A binder for the putative beta-lactamase-inhibitor-like PepSY-like domain-containing protein faces a surface of mixed chemistry. Aliphatic and aromatic side chains lie across the target's strands among charged and polar groups, so covering the nonpolar surface also means compensating any polar atoms stripped of water. The binder examined here was a helical miniprotein of 63 residues.

Target sequence: MMMGMILGGSIILVGCQPESEVNSEDAVISGDQVPQIVQNVFAQKYPGRTPQWESQPYGYEAVFSENGIEYEVELSADGRWLETEYEVSSDEQFPAAVLDQVRSRYPGYQITKREIEITPKGVFYEVEVENGSEEIELYFDGQGNLAENYHEDV

Starting binder sequence: EPYDFTIDDLKPLIFQLKRLAFEKPEYPKSGDFSKEDIQMFKDFAKDFEPETAKKLLEFIDSL

Predicted complex (target, then binder):
Amino acid sequence: MMMGMILGGSIILVGCQPESEVNSEDAVISGDQVPQIVQNVFAQKYPGRTPQWESQPYGYEAVFSENGIEYEVELSADGRWLETEYEVSSDEQFPAAVLDQVRSRYPGYQITKREIEITPKGVFYEVEVENGSEEIELYFDGQGNLAENYHEDV
Amino acid sequence: EPYDFTIDDLKPLIFQLKRLAFEKPEYPKSGDFSKEDIQMFKDFAKDFEPETAKKLLEFIDSL
């Protein structure tokens, strides 16, 4: 169980840039507090899943688990699907071009996180690497080109 | 600039869709997508921005 989640307000932007200092990821709410348009978009995209809902700066996050994988679905308050993300544990589930770039750029670092982010603009791959003193987050498209993560800082 | 899809981008899409749609999901082999898999990609494309969706559909047609 990862702790450090705190609830807070929402900020909605195209490309989403939640204010992380607001401590809003822990705003677990009842599904009946979620606008019907948001609930409908989730149900249409992920039929038959019952998520835990959270209030977020960009709108709402639906969290559900399936076969041991936790999916986080980000939706704007006006019902736009923003992102679906989940972690994977093996190189086989990541593009070889991405892993080749990571290992070429950071020889001697260990990969500690592999996360897939499916967005309206494409599929992006977050990799976290460490060498015992430095931790680096990188974002790639499926061809191994570096990308920016607009959801974190923008 | 529109996203350039590869076969490796389709694996997370179909794997996620199959895990949500079926009890026994399998990673598809490159170029071995069923007609049902193709339809799943087409349905998912509707959620992408228009230029990205076009790129996905063009990539699917090229398989």
């Amino acid at each position: 169980m990862m702790m450090g989640m705190i609830l807070g307000g929402s900020i909605i932007l195209v490309g989403c840039q939640p204010e992380s200092e607001v401590n809003s990821e822990d705003a677990v709410i009842s599904g009946d507090q979620v606008p019907q348009i948001v609930q409908n978009v989730f149900a249409q995209k992920y039929p038959g899943r019952t998520p835990q809902w959270e209030s977020q700066p960009y709108g709402y996050e639906a969290v559900f688990s399936e076969n041991g994988i936790e999916y986080e679905v980000e939706l704007s308050a006006d019902g736009r699907w923003l992102e679906t993300e989940y972690e994977v544990s093996s190189d086989e589930q990541f593009p070889a071009a991405v892993l080749d770039q990571v290992r070429s750029r950071y020889p001697g670092y260990q990969i500690t996180k592999r996360e897939i982010e499916i967005t309206p603009k494409g599929v992006f791959y977050e990799v976290e690497v460490e060498n015992g003193s430095e931790e680096i987050e990188l974002y790639f498209d499926g061809q191994g080109n570096l990308a920016e993560n607009y959801h974190e800082d923008v | 600039e529109p996203y350039d899809f590869t076969i490796d981008d389709l694996k997370p899409l179909i794997f996620q869709l199959k895990r949500l749609a079926f009890e026994k999901p399998e990673y598809p082999k490159s170029g071995d997508f069923s007609k049902e898999d193709i339809q799943m990609f087409k349905d998912f494309a509707k959620d992408f921005e228009p230029e990205t969706a076009k790129k996905l559909l063009e990539f699917i047609d090229s398989l």

All structures and all effects on binding came from a computational model, and none was measured. Each variant was made by substitution in the running best binder, which it replaced only when predicted binding was stronger.

## Tyr3 to Pro

In the binder's N-terminal loop, Tyr3 lay against target Gly122, Val123, Phe124 and Asp141 and hydrogen-bonded to the backbone of Val123 and Gly142. Proline strengthened predicted binding, and this variant became the running best. Pro3 rested on target Phe124, Asp141 and Tyr150, while binder Glu1 gained a backbone hydrogen bond to Tyr150 and binder Thr6 left target Gln143. The compact, rigid ring may have settled the terminus well enough to outweigh the lost hydrogen bonds.

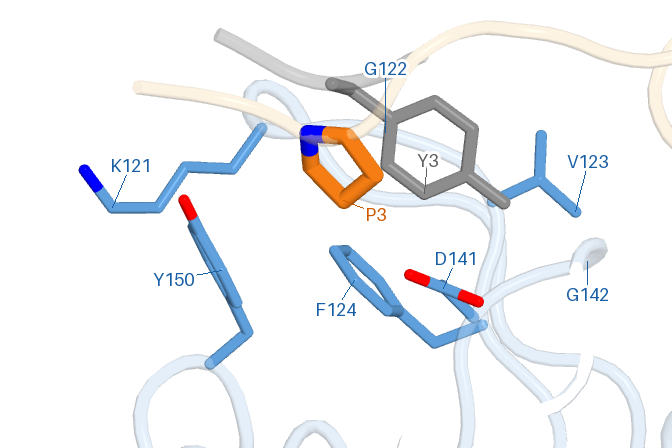
Tyr3 to Pro, with the old side chain in gray, the new in orange, and target residues including Phe124, Asp141 and Tyr150 in blue. The close-ups each come from a single predicted structure, whose polar contacts are dashed; the discussion ignores those that don't recur across predictions.

## Arg19 to Pro

Arg19, in the binder's first helix, formed a salt bridge with target Glu66 but also lay against the like-charged target Arg49. With proline there, predicted binding was about the same. Pro19 only grazed those residues, while the backbones of binder Lys18 and Phe22 gained hydrogen bonds to target Arg49 and Asn67, respectively. These bonds and the relief of repulsion may have offset the lost salt bridge.

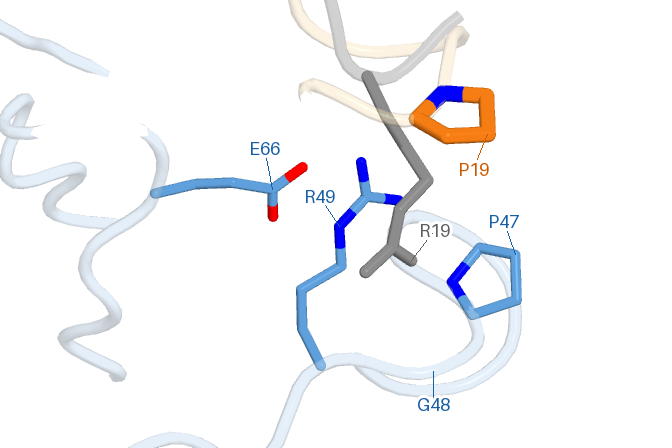
Arg19 to Pro, beside target Arg49 and Glu66.

## Phe22 to Gly

Phe22, in the loop after the binder's first helix, contacted target Ile69 and Tyr86. Removing its side chain gave stronger predicted binding, and the substitution was carried forward. Gly22 had no persistent partner, but binder Pro12 and Gln16 now engaged target Tyr86, and binder Leu20 reached target Tyr71. Some contacts disappeared, including the hydrogen bond from Gln16 to target Tyr46. Losing the bulky ring probably let the helix settle differently on the strands.

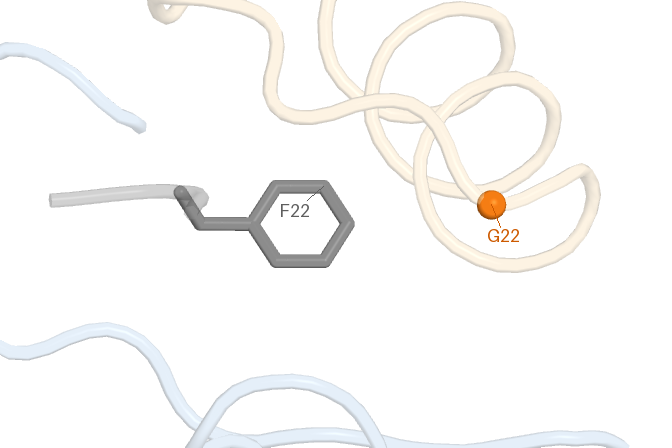
Phe22 to Gly, with the old binder superimposed on the new pose and no target residue near enough to draw.

## Glu1 to Asp

The binder's Glu1 hydrogen-bonded through its backbone to target Tyr150. Shortening it to aspartate left predicted binding essentially unchanged. The bond persisted, as expected of an interaction that did not involve the side chain.

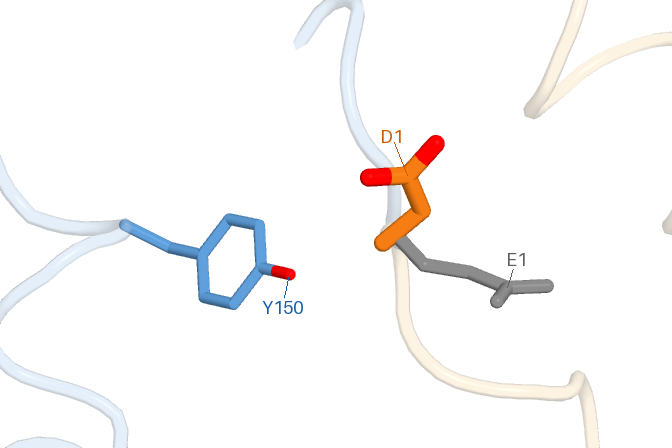
Glu1 to Asp, beside target Tyr150.

## Leu13 to Trp and Arg19 to Tyr

Binder Leu13 touched target Ile118, while Arg19 now lay against target Asn67 and Ile69 and hydrogen-bonded to the backbone of Glu66 and Asn67. Making both aromatic had little effect on predicted binding. Trp13 met target Val123 and hydrogen-bonded to Tyr125, and Tyr19 stayed against Asn67. Binder Asp8 and Pro12, however, lost their backbone bonds to target Tyr125 and Tyr86, suggesting an even exchange of interactions.

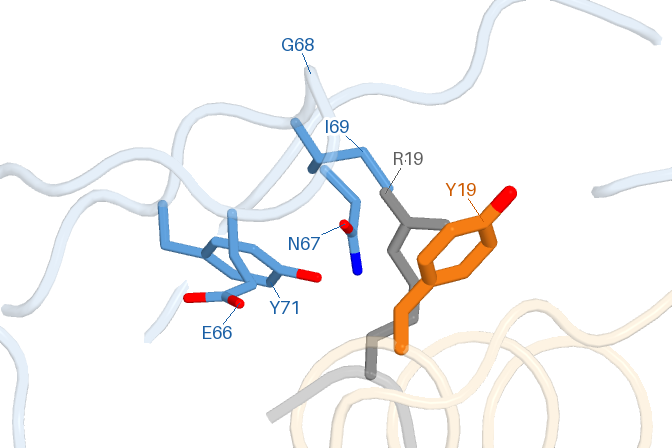
Arg19 to Tyr, near target Glu66, Asn67 and Ile69.

## Glu49 to Asp

From a binder loop, Glu49 made a backbone-to-backbone hydrogen bond with target Pro120 and a salt bridge with Lys121. Predicted binding held steady with aspartate. Asp49 kept both interactions, so the closer packing of the longer side chain against Lys121 appeared dispensable.

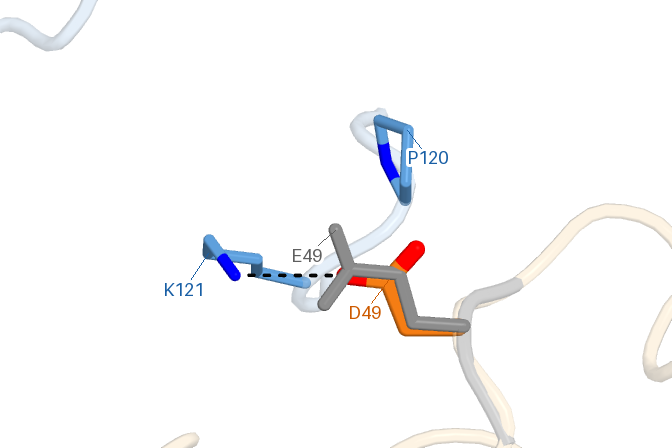
Glu49 to Asp, beside target Pro120 and Lys121.

## Arg19 to Trp

Tryptophan replaced binder Arg19, which hydrogen-bonded to the target backbone at Glu66 and Asn67. Predicted binding was neither stronger nor weaker. Trp19 touched Asn67 and made a backbone bond to target Arg49, but binder Leu20 lost target Phe64 and Tyr71, and binder Gln16 lost target Tyr86. Accommodating the indole may have cost as much as it offered.

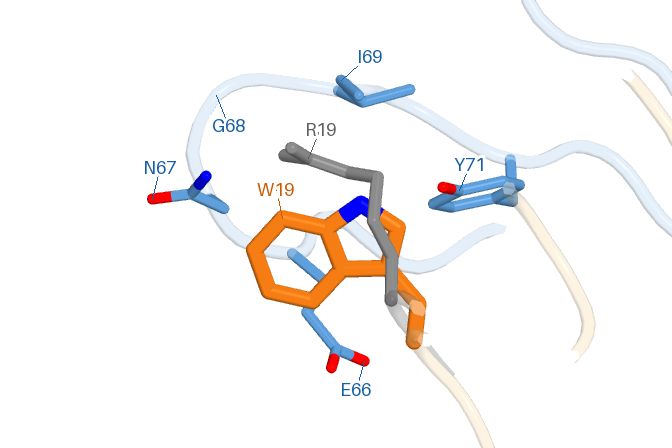
Arg19 to Trp, near target Glu66, Asn67 and Tyr71.

## Pro3 to Arg

Binder Pro3 sat against target Phe124, Asp141 and Tyr150. Arginine made predicted binding far weaker. Although Arg3 still touched Phe124 and formed a salt bridge with Asp141, both its contact with Tyr150 and the bond from binder Glu1 to that tyrosine were absent. A charge pair apparently could not replace the shape and backbone restraint of proline.

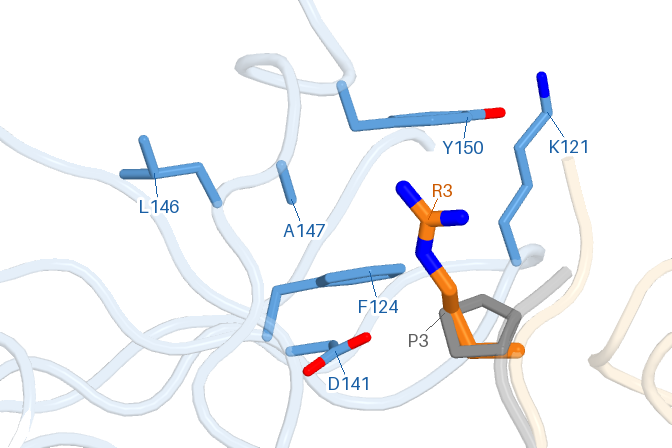
Pro3 to Arg, among target Phe124, Asp141 and Tyr150.

## Phe5 to Tyr

Phe5, in the binder's N-terminal loop, only brushed target Gly122 and Val123. Adding a hydroxyl group weakened predicted binding greatly. Tyr5 grazed Gly122 alone, binder Asp8 lost its backbone bond to target Tyr125, and binder Asp9 left Val123. The hydroxyl may have been poorly accommodated, displacing the start of the first helix.

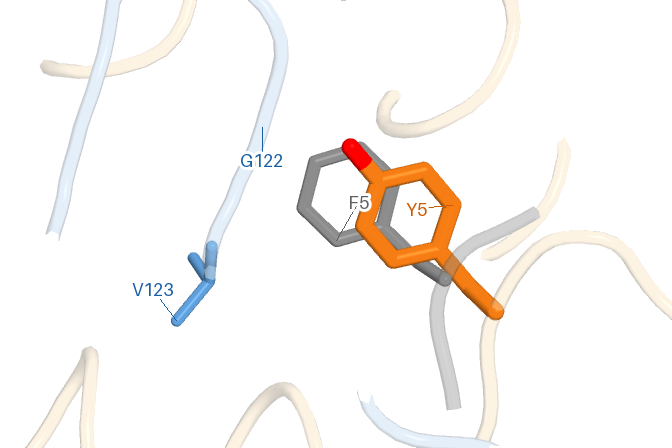
Phe5 to Tyr, beside target Gly122 and Val123.

## Asp4 to Lys and Leu20 to Ala

Binder Asp4 scarcely reached target Gln143, whereas Leu20, in the first helix, contacted target Tyr46, Phe64, Glu66 and Tyr71. The double substitution produced no appreciable change in predicted binding. Lys4 remained peripheral, and Ala20 kept only Tyr46 and its backbone bond to target Arg49. New hydrogen bonds, from binder Gln16 to Tyr46 and from the backbone of binder Arg19 to Arg49, may have compensated for the reduced packing.

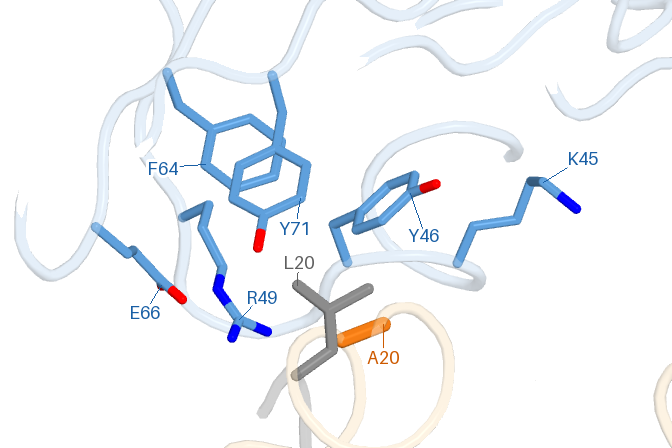
Leu20 to Ala, among target Tyr46, Phe64, Glu66 and Tyr71.

## Arg19 to Leu

Binder Arg19, with its hydrogen bonds to the backbone of target Glu66 and Asn67, was exchanged for leucine. The variant roughly matched the running best in predicted binding. Leu19 lay against target Glu66, Asn67 and Tyr71, so nonpolar contact seemingly stood in for the polar bonds.

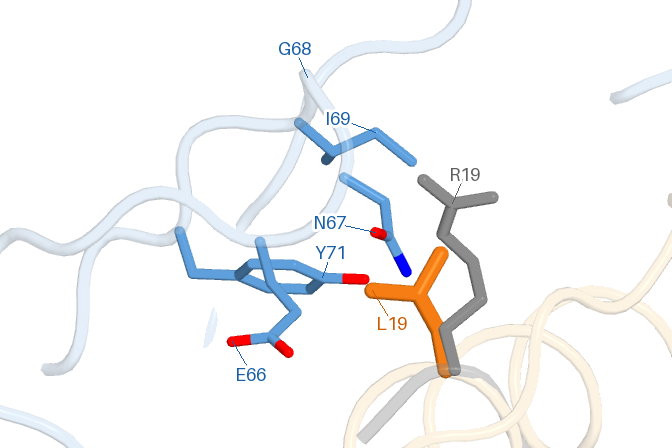
Arg19 to Leu, near target Glu66, Asn67 and Tyr71.

## Glu1 to Arg and Phe44 to Tyr

The backbone of binder Glu1 bonded to target Tyr150, and Phe44, in the binder's second helix, rested on target Ile118. Predicted binding stayed level when both were replaced. Those interactions survived, and Tyr44 added a hydrogen bond to target Lys45. Any benefit was perhaps cancelled as binder Gln16 and Leu20 parted from target Tyr86 and Tyr71.

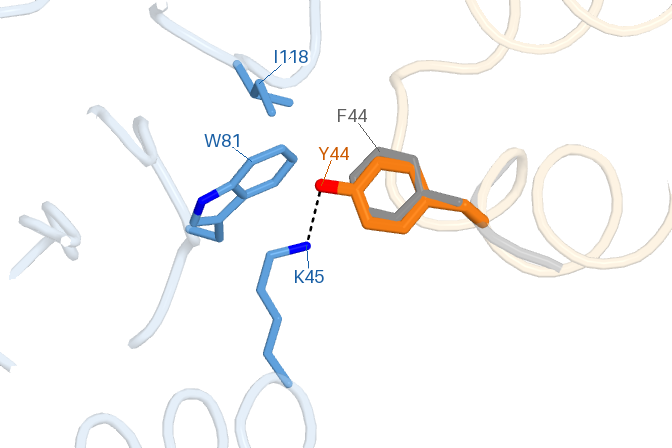
Phe44 to Tyr, beside target Lys45, Trp81 and Ile118.

## Gln16 to Asn

Gln16 projected from the binder's first helix onto target Tyr71, Tyr86 and Ile118. The shorter amide gave much the same predicted binding. Asn16 hydrogen-bonded to both tyrosines but no longer reached Ile118, probably a balanced trade of packing for polar bonds.

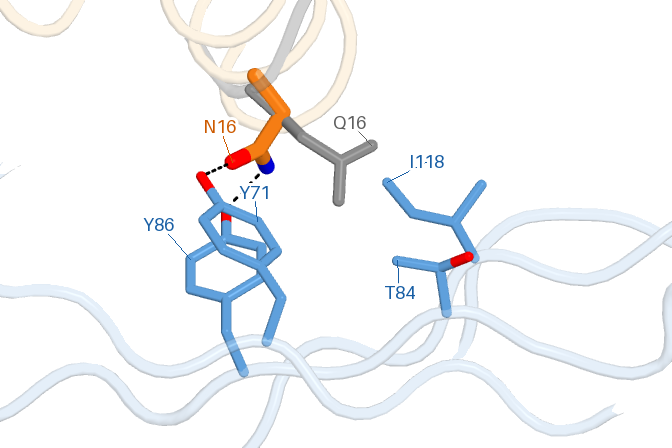
Gln16 to Asn, among target Tyr71, Tyr86 and Ile118.

## Phe15 to Leu

On the same binder helix, Phe15 leaned on target Ile69. Predicted binding was weaker with leucine. Leu15 found no lasting contact, and binder Gln16, Arg19 and Leu20 lost interactions with target Tyr86, Asn67 and Tyr71, respectively. The aromatic ring's reach likely helped seat this whole stretch of helix.

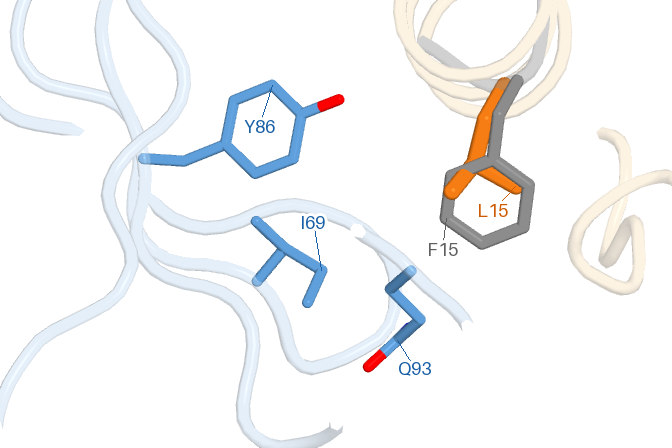
Phe15 to Leu, near target Ile69, Tyr86 and Gln93.

## Asp8 to Glu and Asp47 to Pro

Binder Asp8 touched target Pro95 and made a backbone bond to Tyr125, while Asp47, in the binder's second helix, paired with target Lys45. Together the substitutions left predicted binding much weaker. Glu8 preserved its contacts, but Pro47 lost the salt bridge and lay against target Trp81. That loss, along with proline's tendency to distort helices, made position 47 the likelier cause, although neither substitution was tested alone.

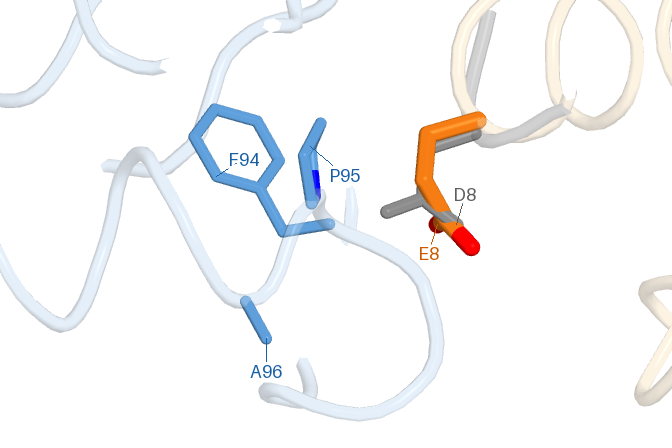
Asp8 to Glu, beside target Phe94, Pro95 and Ala96.

## Arg19 to Ile and Phe48 to Tyr

Binder Arg19 bonded to the backbone of target Glu66 and Asn67, and the binder's loop residue Phe48 covered target Thr119, Pro120 and Gly122. Weaker predicted binding followed their replacement. Ile19 touched Glu66 and Asn67 without hydrogen bonds, and Tyr48 kept the same partners. The contacts did not clearly explain the decline, since other variants had shed the arginine's bonds harmlessly. Either a β-branched residue in the helix or a poorly solvated hydroxyl could have contributed.

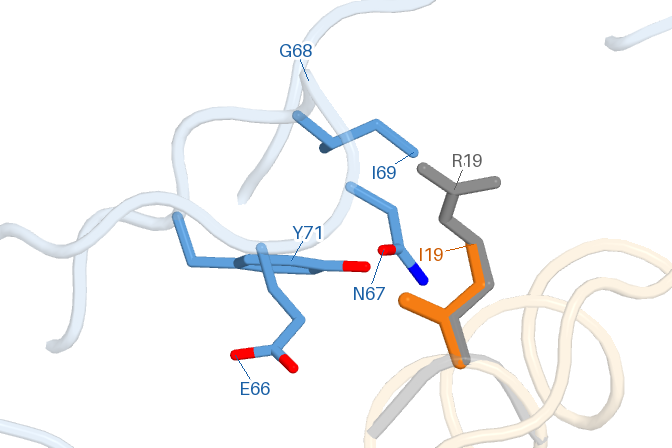
Arg19 to Ile, near target Glu66, Asn67 and Ile69.

## Glu23 to Leu

The binder's loop residue Glu23 made only glancing contact with target Asn67. Leucine hardly altered predicted binding. It was equally peripheral, suggesting that the side chain here mostly faced solvent.

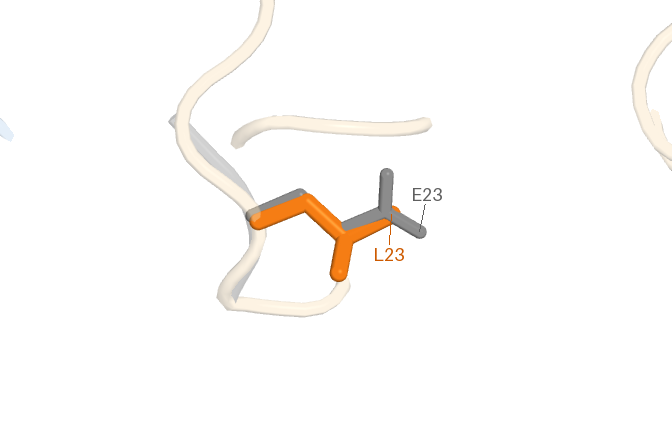
Glu23 to Leu, with no target residue near enough to draw.

## Gln16 to Tyr and Arg19 to Met

Binder Gln16 contacted target Tyr71, Tyr86 and Ile118, while binder Arg19 engaged target Glu66, Asn67 and Ile69. Replacing both made predicted binding stronger, and the pair entered the running best. Tyr16 hydrogen-bonded to target Tyr46 and nestled among Tyr46, Tyr71, Thr84 and Ile118. Met19 made a backbone bond to target Arg49 and lay across Phe64, Glu66 and Tyr71, taking over the aromatic partners from binder Leu20, while binder Glu23 and Lys24 engaged Asn67. A hydroxyl-bearing ring and a flexible nonpolar chain plausibly suited this aromatic patch, but their separate contributions were not resolved.

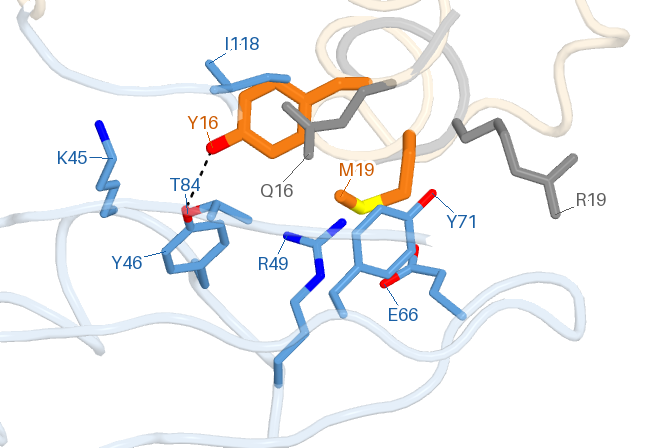
Gln16 to Tyr and Arg19 to Met, among target Tyr46, Arg49, Glu66, Tyr71, Thr84 and Ile118.

## Asp4 to Arg

Binder Asp4 lay at the margin of the interface, just reaching target Gln143. Reversing its charge left predicted binding about where it was. Arg4 touched Gln143 just as lightly, so charge here appeared to matter little.

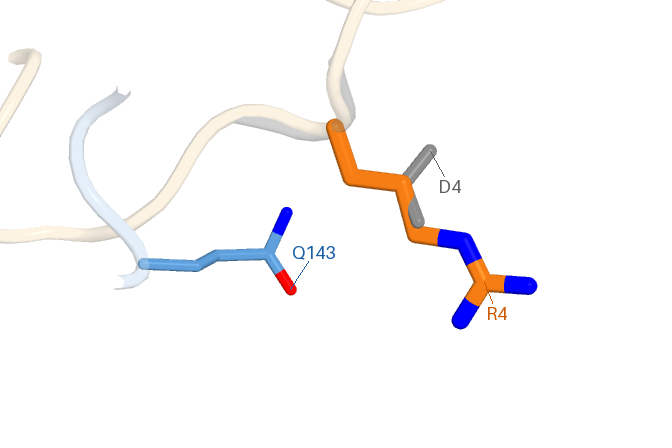
Asp4 to Arg, beside target Gln143.

## The resulting interface

The best design overall combined Tyr3 to Pro, Gln16 to Tyr, Arg19 to Met and Phe22 to Gly. Its predicted binding was far stronger than that of the start, and its interface was modelled with confidence.

Final binder sequence: EPPDFTIDDLKPLIFYLKMLAGEKPEYPKSGDFSKEDIQMFKDFAKDFEPETAKKLLEFIDSL

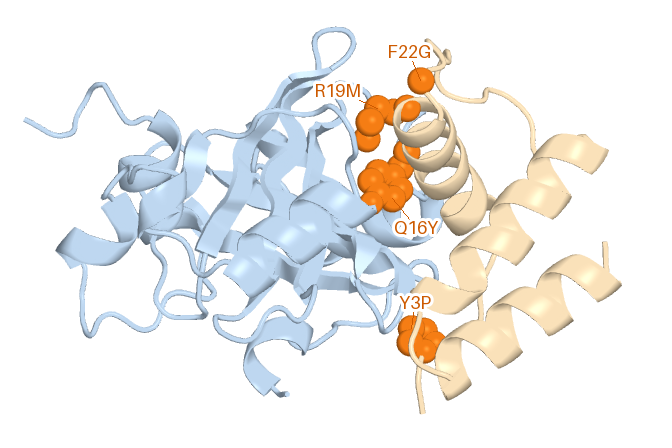
The final complex, with the target in pale blue, the binder in pale orange, and side chains that differ from the start as orange spheres.

The predictions favored a binder whose first helix laid largely nonpolar side chains across the target's strands. Binder Pro12 and Leu13 covered target Ile116 and Ile118, an aromatic ring at binder position 15 met target Ile69 and Tyr86, and Tyr16 and Met19 together occupied the patch around target Tyr46, Phe64 and Tyr71. On either side of that helix, proline was preferred at position 3, against target Phe124, and glycine over phenylalanine at position 22. Farther along the binder, Phe44 and Phe48 supplied nonpolar cover, an acid at position 47 paired with target Lys45, and the backbone at position 49 bonded to target Pro120.

Binder positions 1, 4 and 23 tolerated changes of charge, and position 19 accepted varied side chains. The predictions disfavored arginine at position 3, tyrosine at 5 and leucine at 15, as well as Glu8 with Pro47 and Ile19 with Tyr48. On the whole, they favored side chains that fitted the surface and kept their neighbors seated, and an added salt bridge or hydrogen bond did not by itself ensure stronger predicted binding.